Student: The target is a PilZ domain-containing protein from Sphingomonas.

Target sequence: MASSAEHLGKAALRSEPRQGVLLDATVKAYRAAPLAAAVIDLSTGGAMLAADTSALHKGDEIVLDAAGKQIVATVAWSNESFFGLAFHRRLDDREMSWLKRVGRA

Starting minibinder: MKIFRMRDGDLTITVTVSDDDVEVEVESKSGKVDRDNPFLKNVEAAARMFRRGRISRKVFIKLLEHIAKNADEVTVEQ

Here is the predicted structure of the unmutated complex.
């Protein structure tokens, strides 16, 4: 019998089963050039994005511009190709629905 | 040149990544491709960002690896 841990591990790594949010976005710090990024995971409190993160550091305050919405956030972590944002406020249900709907389009 | 082959159910997506271009091929066992399939939509959106110069080849490959984690089978060739 296949291990339940292997199947559950794969499922547990997703924020949504067999779906993700892939949304073209821009990240901008104060007085910096805008950085293009892909939103790949989204919650009410934060997001995970893919980008060239060479100019991003933990603790940086930035504005995420996605689907016509500007969200103030702090870089919570980064590595070579991914970074996480902590939003300064929680997104409400309407905002989440809008961003997810645009990302799925 | 890197080639990702991702299978999920009856859908197979093959992504061929060259230095500055990408080719996305889609096959279905049933013969009819569901264009609303989430894997396909994510791959196409990522490829579009890469073709438009929004993300580098390195970032694009890492993004494809991330998307592929949700597939039933994955093959990566270099």
């Amino acid at each position: 019998m296949a291990s339940s841990a292997e199947h559950l591990g794969k499922a547990a790594l997703r924020s949504e089963p067999r779906q993700g949010v892939l949304l073209d976005a821009t990240v901008k710090a104060y007085r910096a050039a805008p950085l293009a990024a892909a939103v790949i995971d989204l919650s009410t409190g934060g997001a995970m994005l893919a980008a060239d993160t060479s100019a991003l550091h933990k603790g940086d305050e930035i504005v995420l511009d996605a689907a016509g919405k500007q969200i103030v956030a702090t870089v919570a972590w980064s590595n070579e190709s991914f970074f996480g944002l902590a939003f300064h406020r929680r997104l409400d249900d309407r905002e989440m629905s809008w961003l997810k709907r645009v990302g799925r389009a | 040149m890197k080639i990702f082959r991702m299978r999920d159910g009856d859908l197979t997506i093959t992504v061929t990544v060259s230095d500055d271009d990408v080719e996305v091929e889609v096959e279905s066992k049933s013969g009819k491709v569901d264009r609303d399939n989430p894997f396909l939509k994510n791959v196409e959106a990522a490829a579009r960002m890469f073709r438009r110069g929004r993300i580098s080849r390195k970032v694009f490959i890492k993004l494809l690896e991330h998307i592929a984690k949700n597939a039933d089978e994955v093959t990566v060739e270099q």

Tutor: All the structures and binding changes here are computed predictions, not laboratory measurements.

Student: What does F39V, in the binder's first helix, do?

Tutor: Predicted affinity stays about the same. Neither phenylalanine nor valine keeps a steady contact with the target, which may explain the tolerance. Nearby, binder P38 gains contact with target R18, while binder N42 loses target L22. The starting design remains the running best.

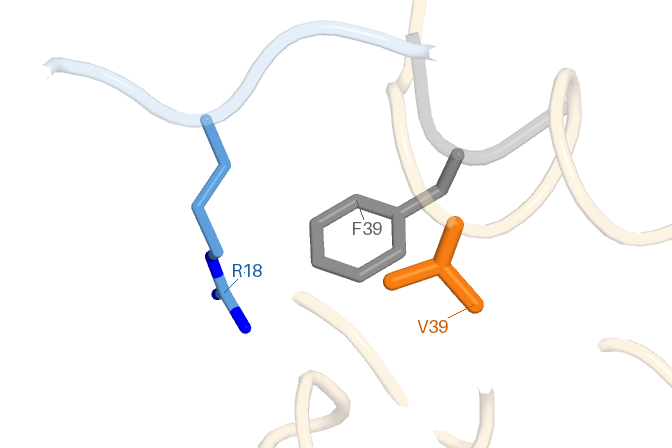
F39V beside target R18, with the old side chain in gray, the new one in orange and target residues in blue. Only one of the repeated predictions is pictured each time, with dashes for its possible hydrogen bonds; only those that persist from model to model count as bonds in the text.

Student: What about A46V, in the same helix?

Tutor: It is predicted to diminish binding sharply. The alanine only grazes target L22, and valine presses against it, but binder N42 and L63 both lose L22, and binder R54 loses target A36. The branched side chain may crowd its neighbors out of place. A46 stays.

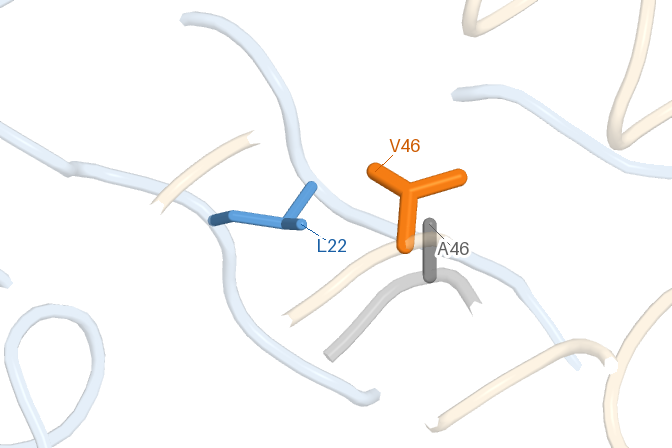
A46V with target L22.

Student: And M49V together with L63F?

Tutor: That variant is a far poorer predicted binder. M49, in the first helix, lies against target D24 and A38, and L63, in the second, against target L22 and I40. With both changed, no reliable bound arrangement emerges. Valine may be too short or phenylalanine too bulky, but the pair cannot tell us which. Neither is kept.

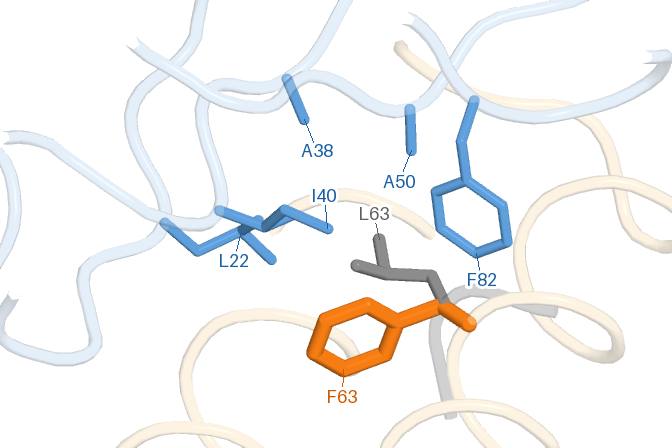
L63F among target L22, A38, I40, A50 and F82.

Student: What happens with R54L, in the loop between the helices?

Tutor: Predicted affinity falls steeply. The arginine forms a salt bridge with target D24, hydrogen bonds to T26 and the backbone of A25, and rests against A36. Leucine keeps only the A36 contact. A new backbone hydrogen bond from binder S56 to target D52 apparently cannot replace that polar network, and R54 stays.

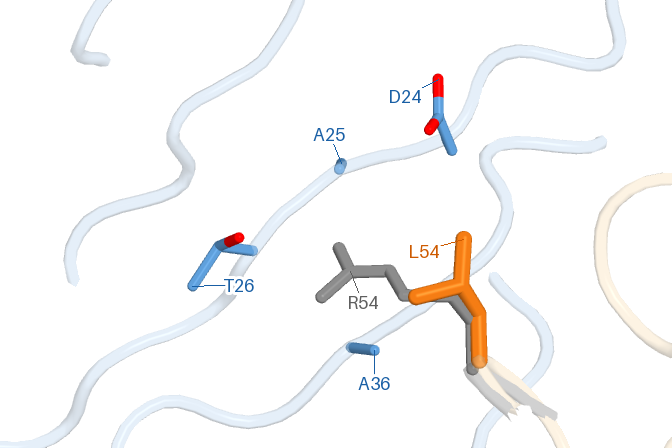
R54L with target D24, A25, T26 and A36.

Student: How does R54Q fare?

Tutor: This too is predicted to diminish binding greatly. Glutamine touches target D24 and hydrogen bonds to it, but the salt bridge and the links to A25, T26 and A36 are gone. Polarity alone seems insufficient without arginine's charge and reach. The starting design is still the running best.

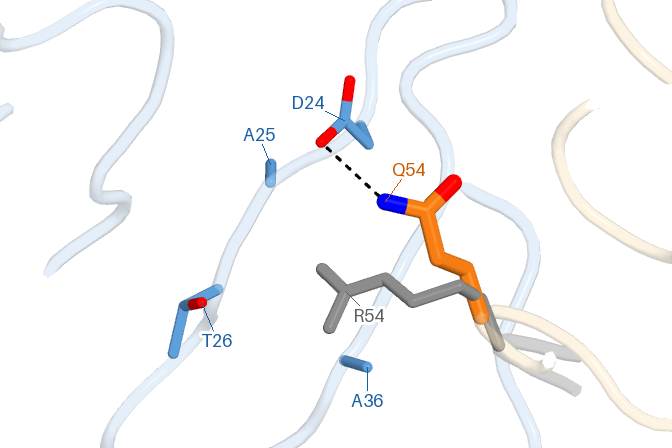
R54Q with target D24, A25, T26 and A36.

Student: What does H66Y do in the second helix?

Tutor: It is predicted to boost binding. Histidine sits against target I40 and F82, and tyrosine keeps both while also reaching M48. The larger aromatic ring plausibly covers this hydrophobic patch more fully. This variant becomes the running best.

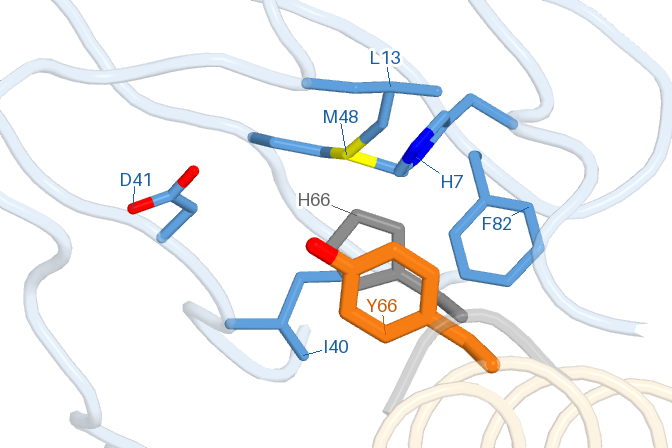
H66Y with nearby target residues, including I40, M48 and F82.

Student: With Y66 in place, what about L63Y?

Tutor: Predicted affinity drops a long way. Leucine contacts target L22 in the running best, whereas the tyrosine variant has no dependable placement on the target. A rigid ring with a hydroxyl may not fit where a compact aliphatic side chain does. We keep L63.

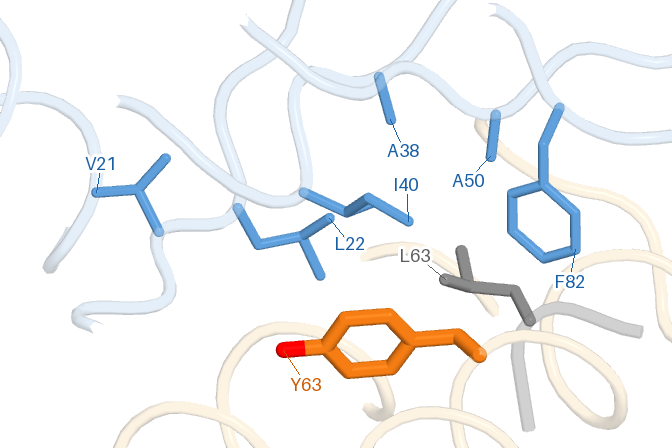
L63Y with surrounding target residues, including L22, A38, I40 and A50.

Student: And A45Y, back in the first helix?

Tutor: The result is a much poorer predicted binder. Alanine touches target L22. Tyrosine extends over L22, L23 and D24 and hydrogen bonds to the D24 backbone. However, binder M49 loses D24, and binder R54 loses its hydrogen bond to target T26. The ring seems to make its contacts at the expense of established ones, so A45 stays.

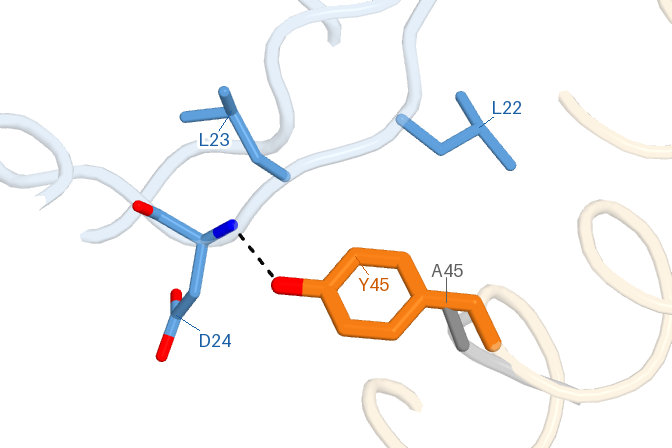
A45Y with target L22, L23 and D24.

Student: What comes of combining V59Q and Y66R?

Tutor: The pair is predicted to diminish binding severely. V59, in the second helix, nestles against target A50, A51 and D52, while Y66 covers target I40, M48 and F82. The variant's position on the target is too uncertain to read new contacts. Both mutations put long polar side chains at largely hydrophobic contacts, and either could be responsible. Both are dropped.

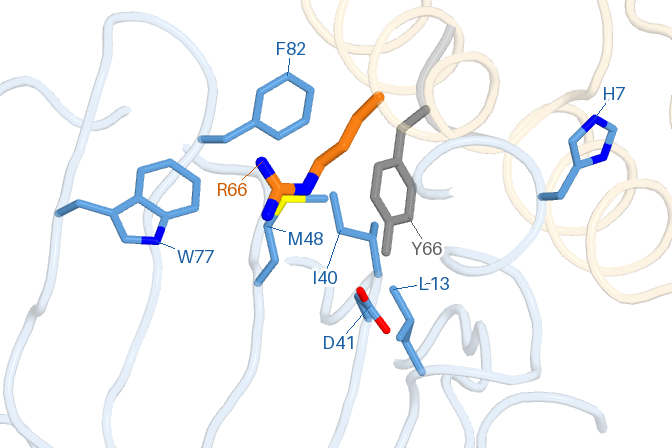
Y66R with nearby target residues, including I40, M48, W77 and F82.

Student: What about V59F by itself?

Tutor: Predicted affinity again falls heavily. Valine's fit against target A50, A51 and D52 gives way to a complex that cannot be modelled with confidence. Phenylalanine is hydrophobic too, so I would suspect its size. The running best still carries only H66Y.

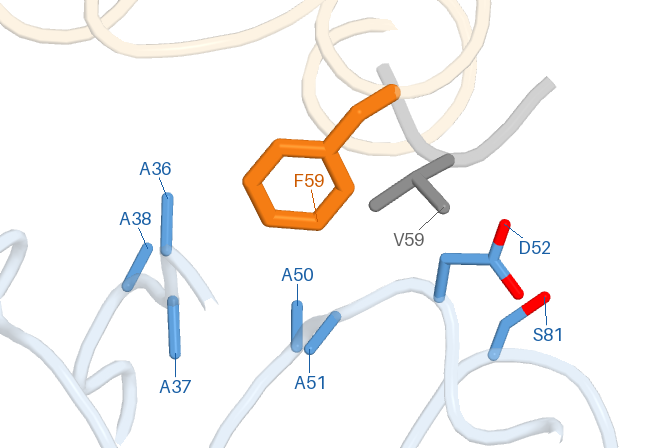
V59F with surrounding target residues, including A50, A51 and D52.

Student: How do R48K and R54M do together?

Tutor: They give a far poorer predicted binder, with no trustworthy bound structure. R48, in the first helix, has no consistent target contact to lose. Methionine at 54 cannot supply arginine's salt bridge to target D24 or its hydrogen bonds. That makes R54M the likelier cause, though this variant does not separate the two. Neither carries forward.

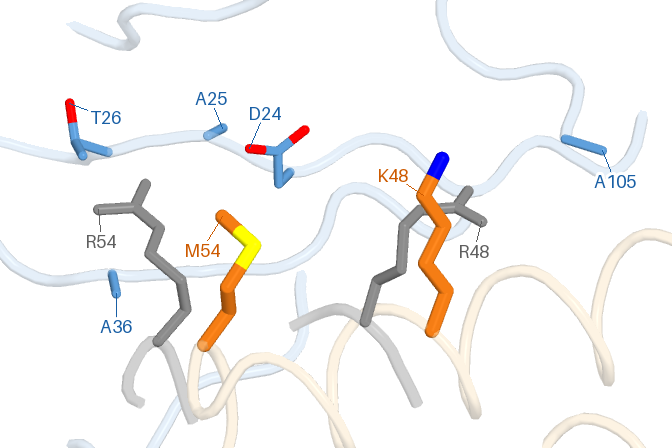
R54M and R48K with target D24, A25, T26, A36 and A105.

Student: And L63Y paired with N70Q?

Tutor: Predicted affinity is much lower. Beforehand, L63 touches target L22, and N70, further along the second helix, just brushes target R18. Afterward, the binder has no clear placement. L63Y alone behaves the same way, so N70Q offers no rescue, and its own effect is unknown. The running best is unchanged.

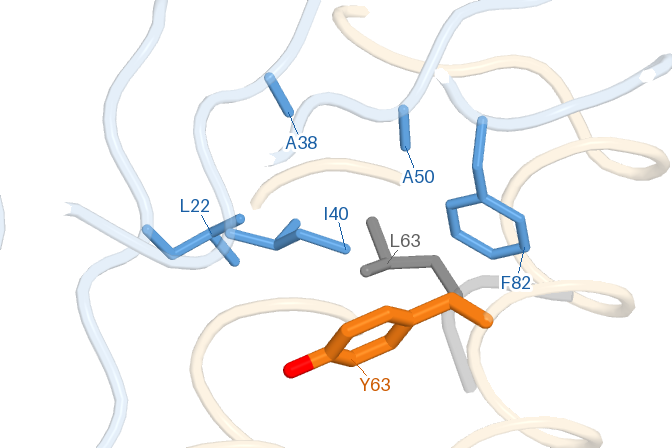
L63Y with target L22, A38, I40, A50 and F82.

Student: What about N42M with R54Y?

Tutor: This combination is predicted to diminish binding substantially. N42, in the first helix, lightly touches target G20, V21 and L22, and R54 holds its network around target D24. The variant yields no convincing complex. Tyrosine lacks the positive charge, which fits the other replacements at 54, but N42M may contribute as well. Both are set aside.

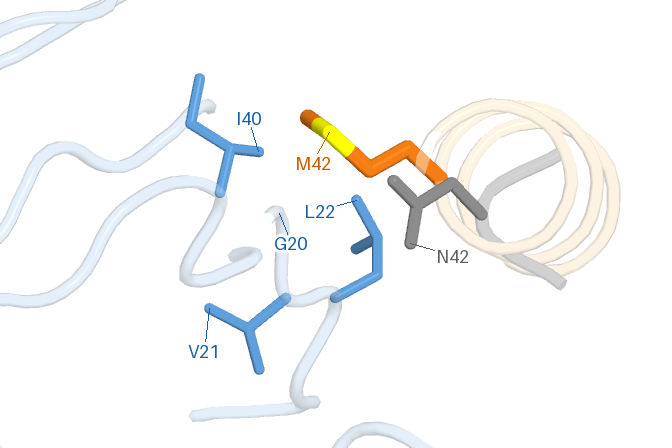
N42M with target G20, V21, L22 and I40.

Student: What does K62I do in the second helix?

Tutor: It makes a much poorer predicted binder. Isoleucine touches target S81 and F82 just as lysine does, but the whole binder shifts. Binder M49 and L63 pick up contacts, while binder K41 loses its hydrogen bond to the backbone of target R104, and binder R54 loses those to target A25 and T26. The branched hydrophobic side chain may seat the helix differently. It is not kept.

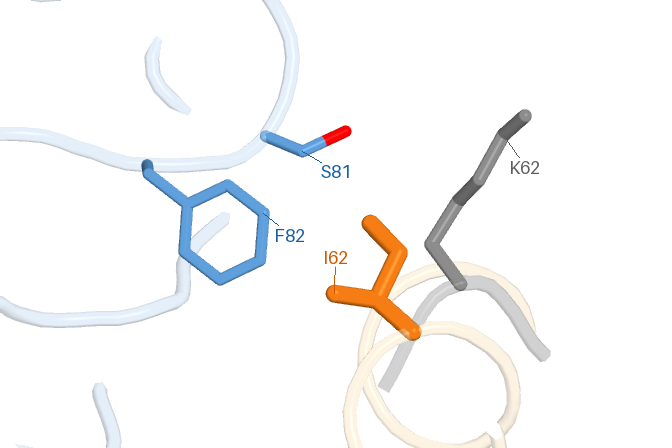
K62I with target S81 and F82.

Student: And K62D at the same position?

Tutor: Predicted affinity rises. Aspartate retains the contacts with target S81 and F82 and adds a hydrogen bond to S81, which neither lysine nor isoleucine makes. A short hydrogen bond acceptor seems well suited to that serine. The running best now carries K62D and H66Y.

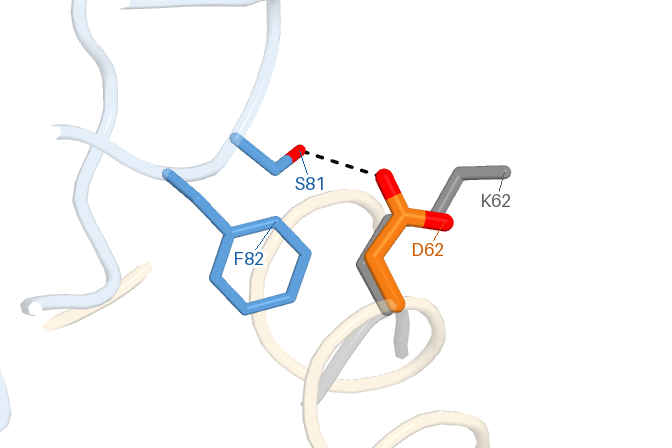
K62D with target S81 and F82.

Student: From there, what do L63K and Y66F do?

Tutor: Together they are predicted to diminish binding drastically. In the running best, L63 lies against target L22, I40 and A50, and Y66 against target I40, M48 and F82. The variant has no reliable docking position. A charge in leucine's hydrophobic site looks more disruptive than losing tyrosine's hydroxyl, but the effects are not separated. L63 and Y66 stay.

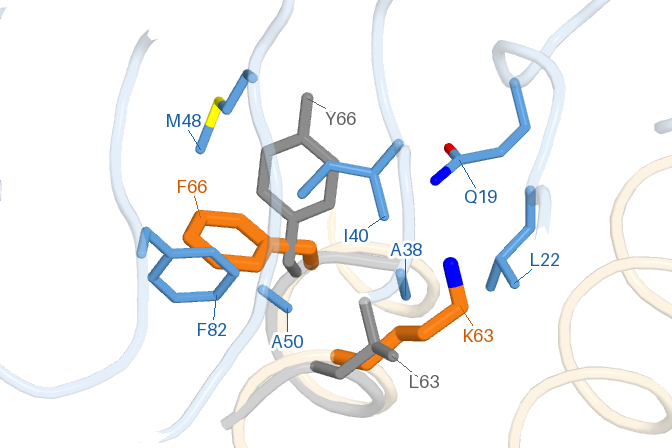
L63K and Y66F, laid onto the earlier design's pose, with target residues including L22, I40, M48, A50 and F82.

Student: How does M49K fare?

Tutor: Predicted affinity falls. Methionine lies across target D24, A37 and A38. Lysine keeps A38, touches L22 and forms a salt bridge with D24, but binder N42 loses its hydrogen bonds to the backbone of target G20 and L22. D24 already pairs with binder R54, so another positive charge may add too little to offset the disturbance. M49 is retained.

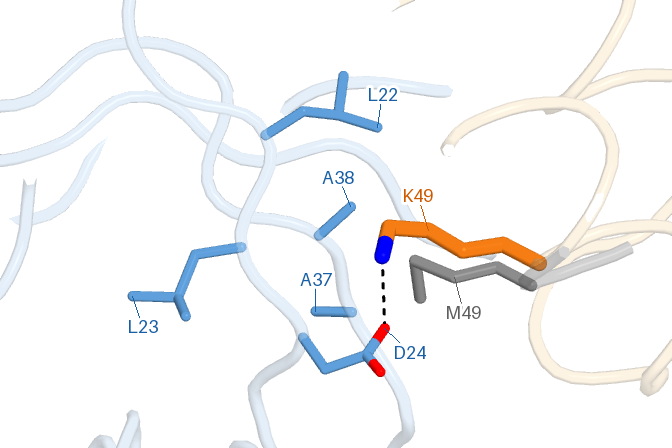
M49K with target L22, L23, D24, A37 and A38.

Student: What does R54Q do now that D62 and Y66 are present?

Tutor: It is still a far poorer predicted binder. This time glutamine touches only target A36, giving up arginine's links to D24, A25 and T26. Binder S56 gains a hydrogen bond to target D52, but the second helix's improvements do not appear to make the arginine dispensable. The running best keeps R54.

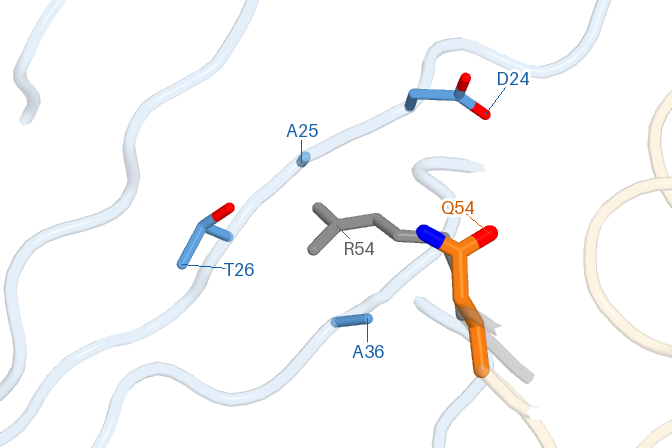
R54Q with target D24, A25, T26 and A36.

Student: And F39V together with I55L?

Tutor: The pair is predicted to boost binding. V39 skims target R18, where phenylalanine has no lasting contact. At loop position 55, leucine grazes target A50 just as isoleucine does. Binder N42 trades its hydrogen bonds to the backbone of target G20 and L22 for one to V21, and binder M49 loses target A37. These contacts do not clearly explain the gain. F39V alone makes little difference in the starting design, but I55L never appears alone, so neither gets sole credit. Both join the running best.

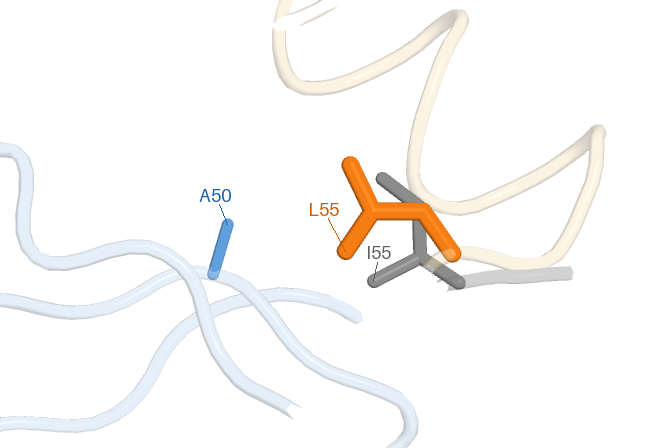
I55L with target A50.

Student: Which design is best overall?

Tutor: That last variant, which carries F39V, I55L, K62D and H66Y. It is a far better predicted binder than the starting design, and its interface is modelled with confidence.

Final sequence: MKIFRMRDGDLTITVTVSDDDVEVEVESKSGKVDRDNPVLKNVEAAARMFRRGRLSRKVFIDLLEYIAKNADEVTVEQ

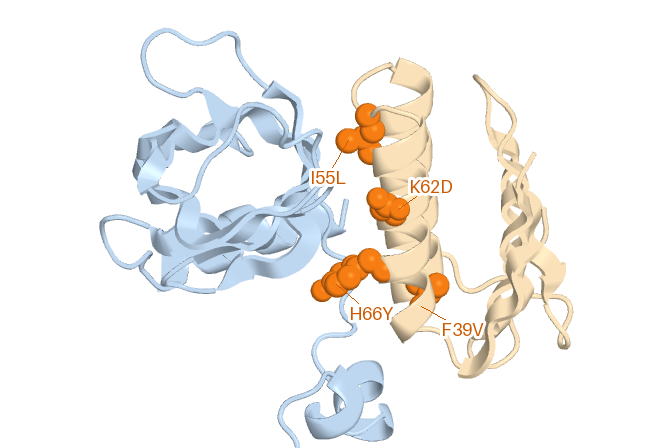
The final complex, with the target in pale blue, the binder in pale orange and the side chains that differ from the start as orange spheres.

Student: So what does this target want from a binder?

Tutor: The predictions favor closely fitted hydrophobic side chains supported by specific polar contacts. Keep arginine at binder position 54, linking target D24, A25 and T26, since every variant that replaces it has much lower predicted affinity. On the second helix, they favor tyrosine at 66 over target I40, M48 and F82, and aspartate at 62 to hydrogen bond with target S81. Compact aliphatic residues suit 59 and 63, with valine against target A50 to D52 and leucine against target I40 and A50.

On the first helix, they favor alanine at 45 and 46 near target L22, and methionine at 49 across target D24 and A38. The final model also has salt bridges from binder D8 to target R18 and from binder K58 to target E80, and hydrogen bonds from binder K41 and N42 to the backbone of target R104 and V21, though no variant isolates their value.

Avoid added bulk at binder positions 45, 46, 59 and 63, lysine at 49 and isoleucine at 62. In these predictions, a new contact is seldom worth having if it displaces those already holding the binder in place.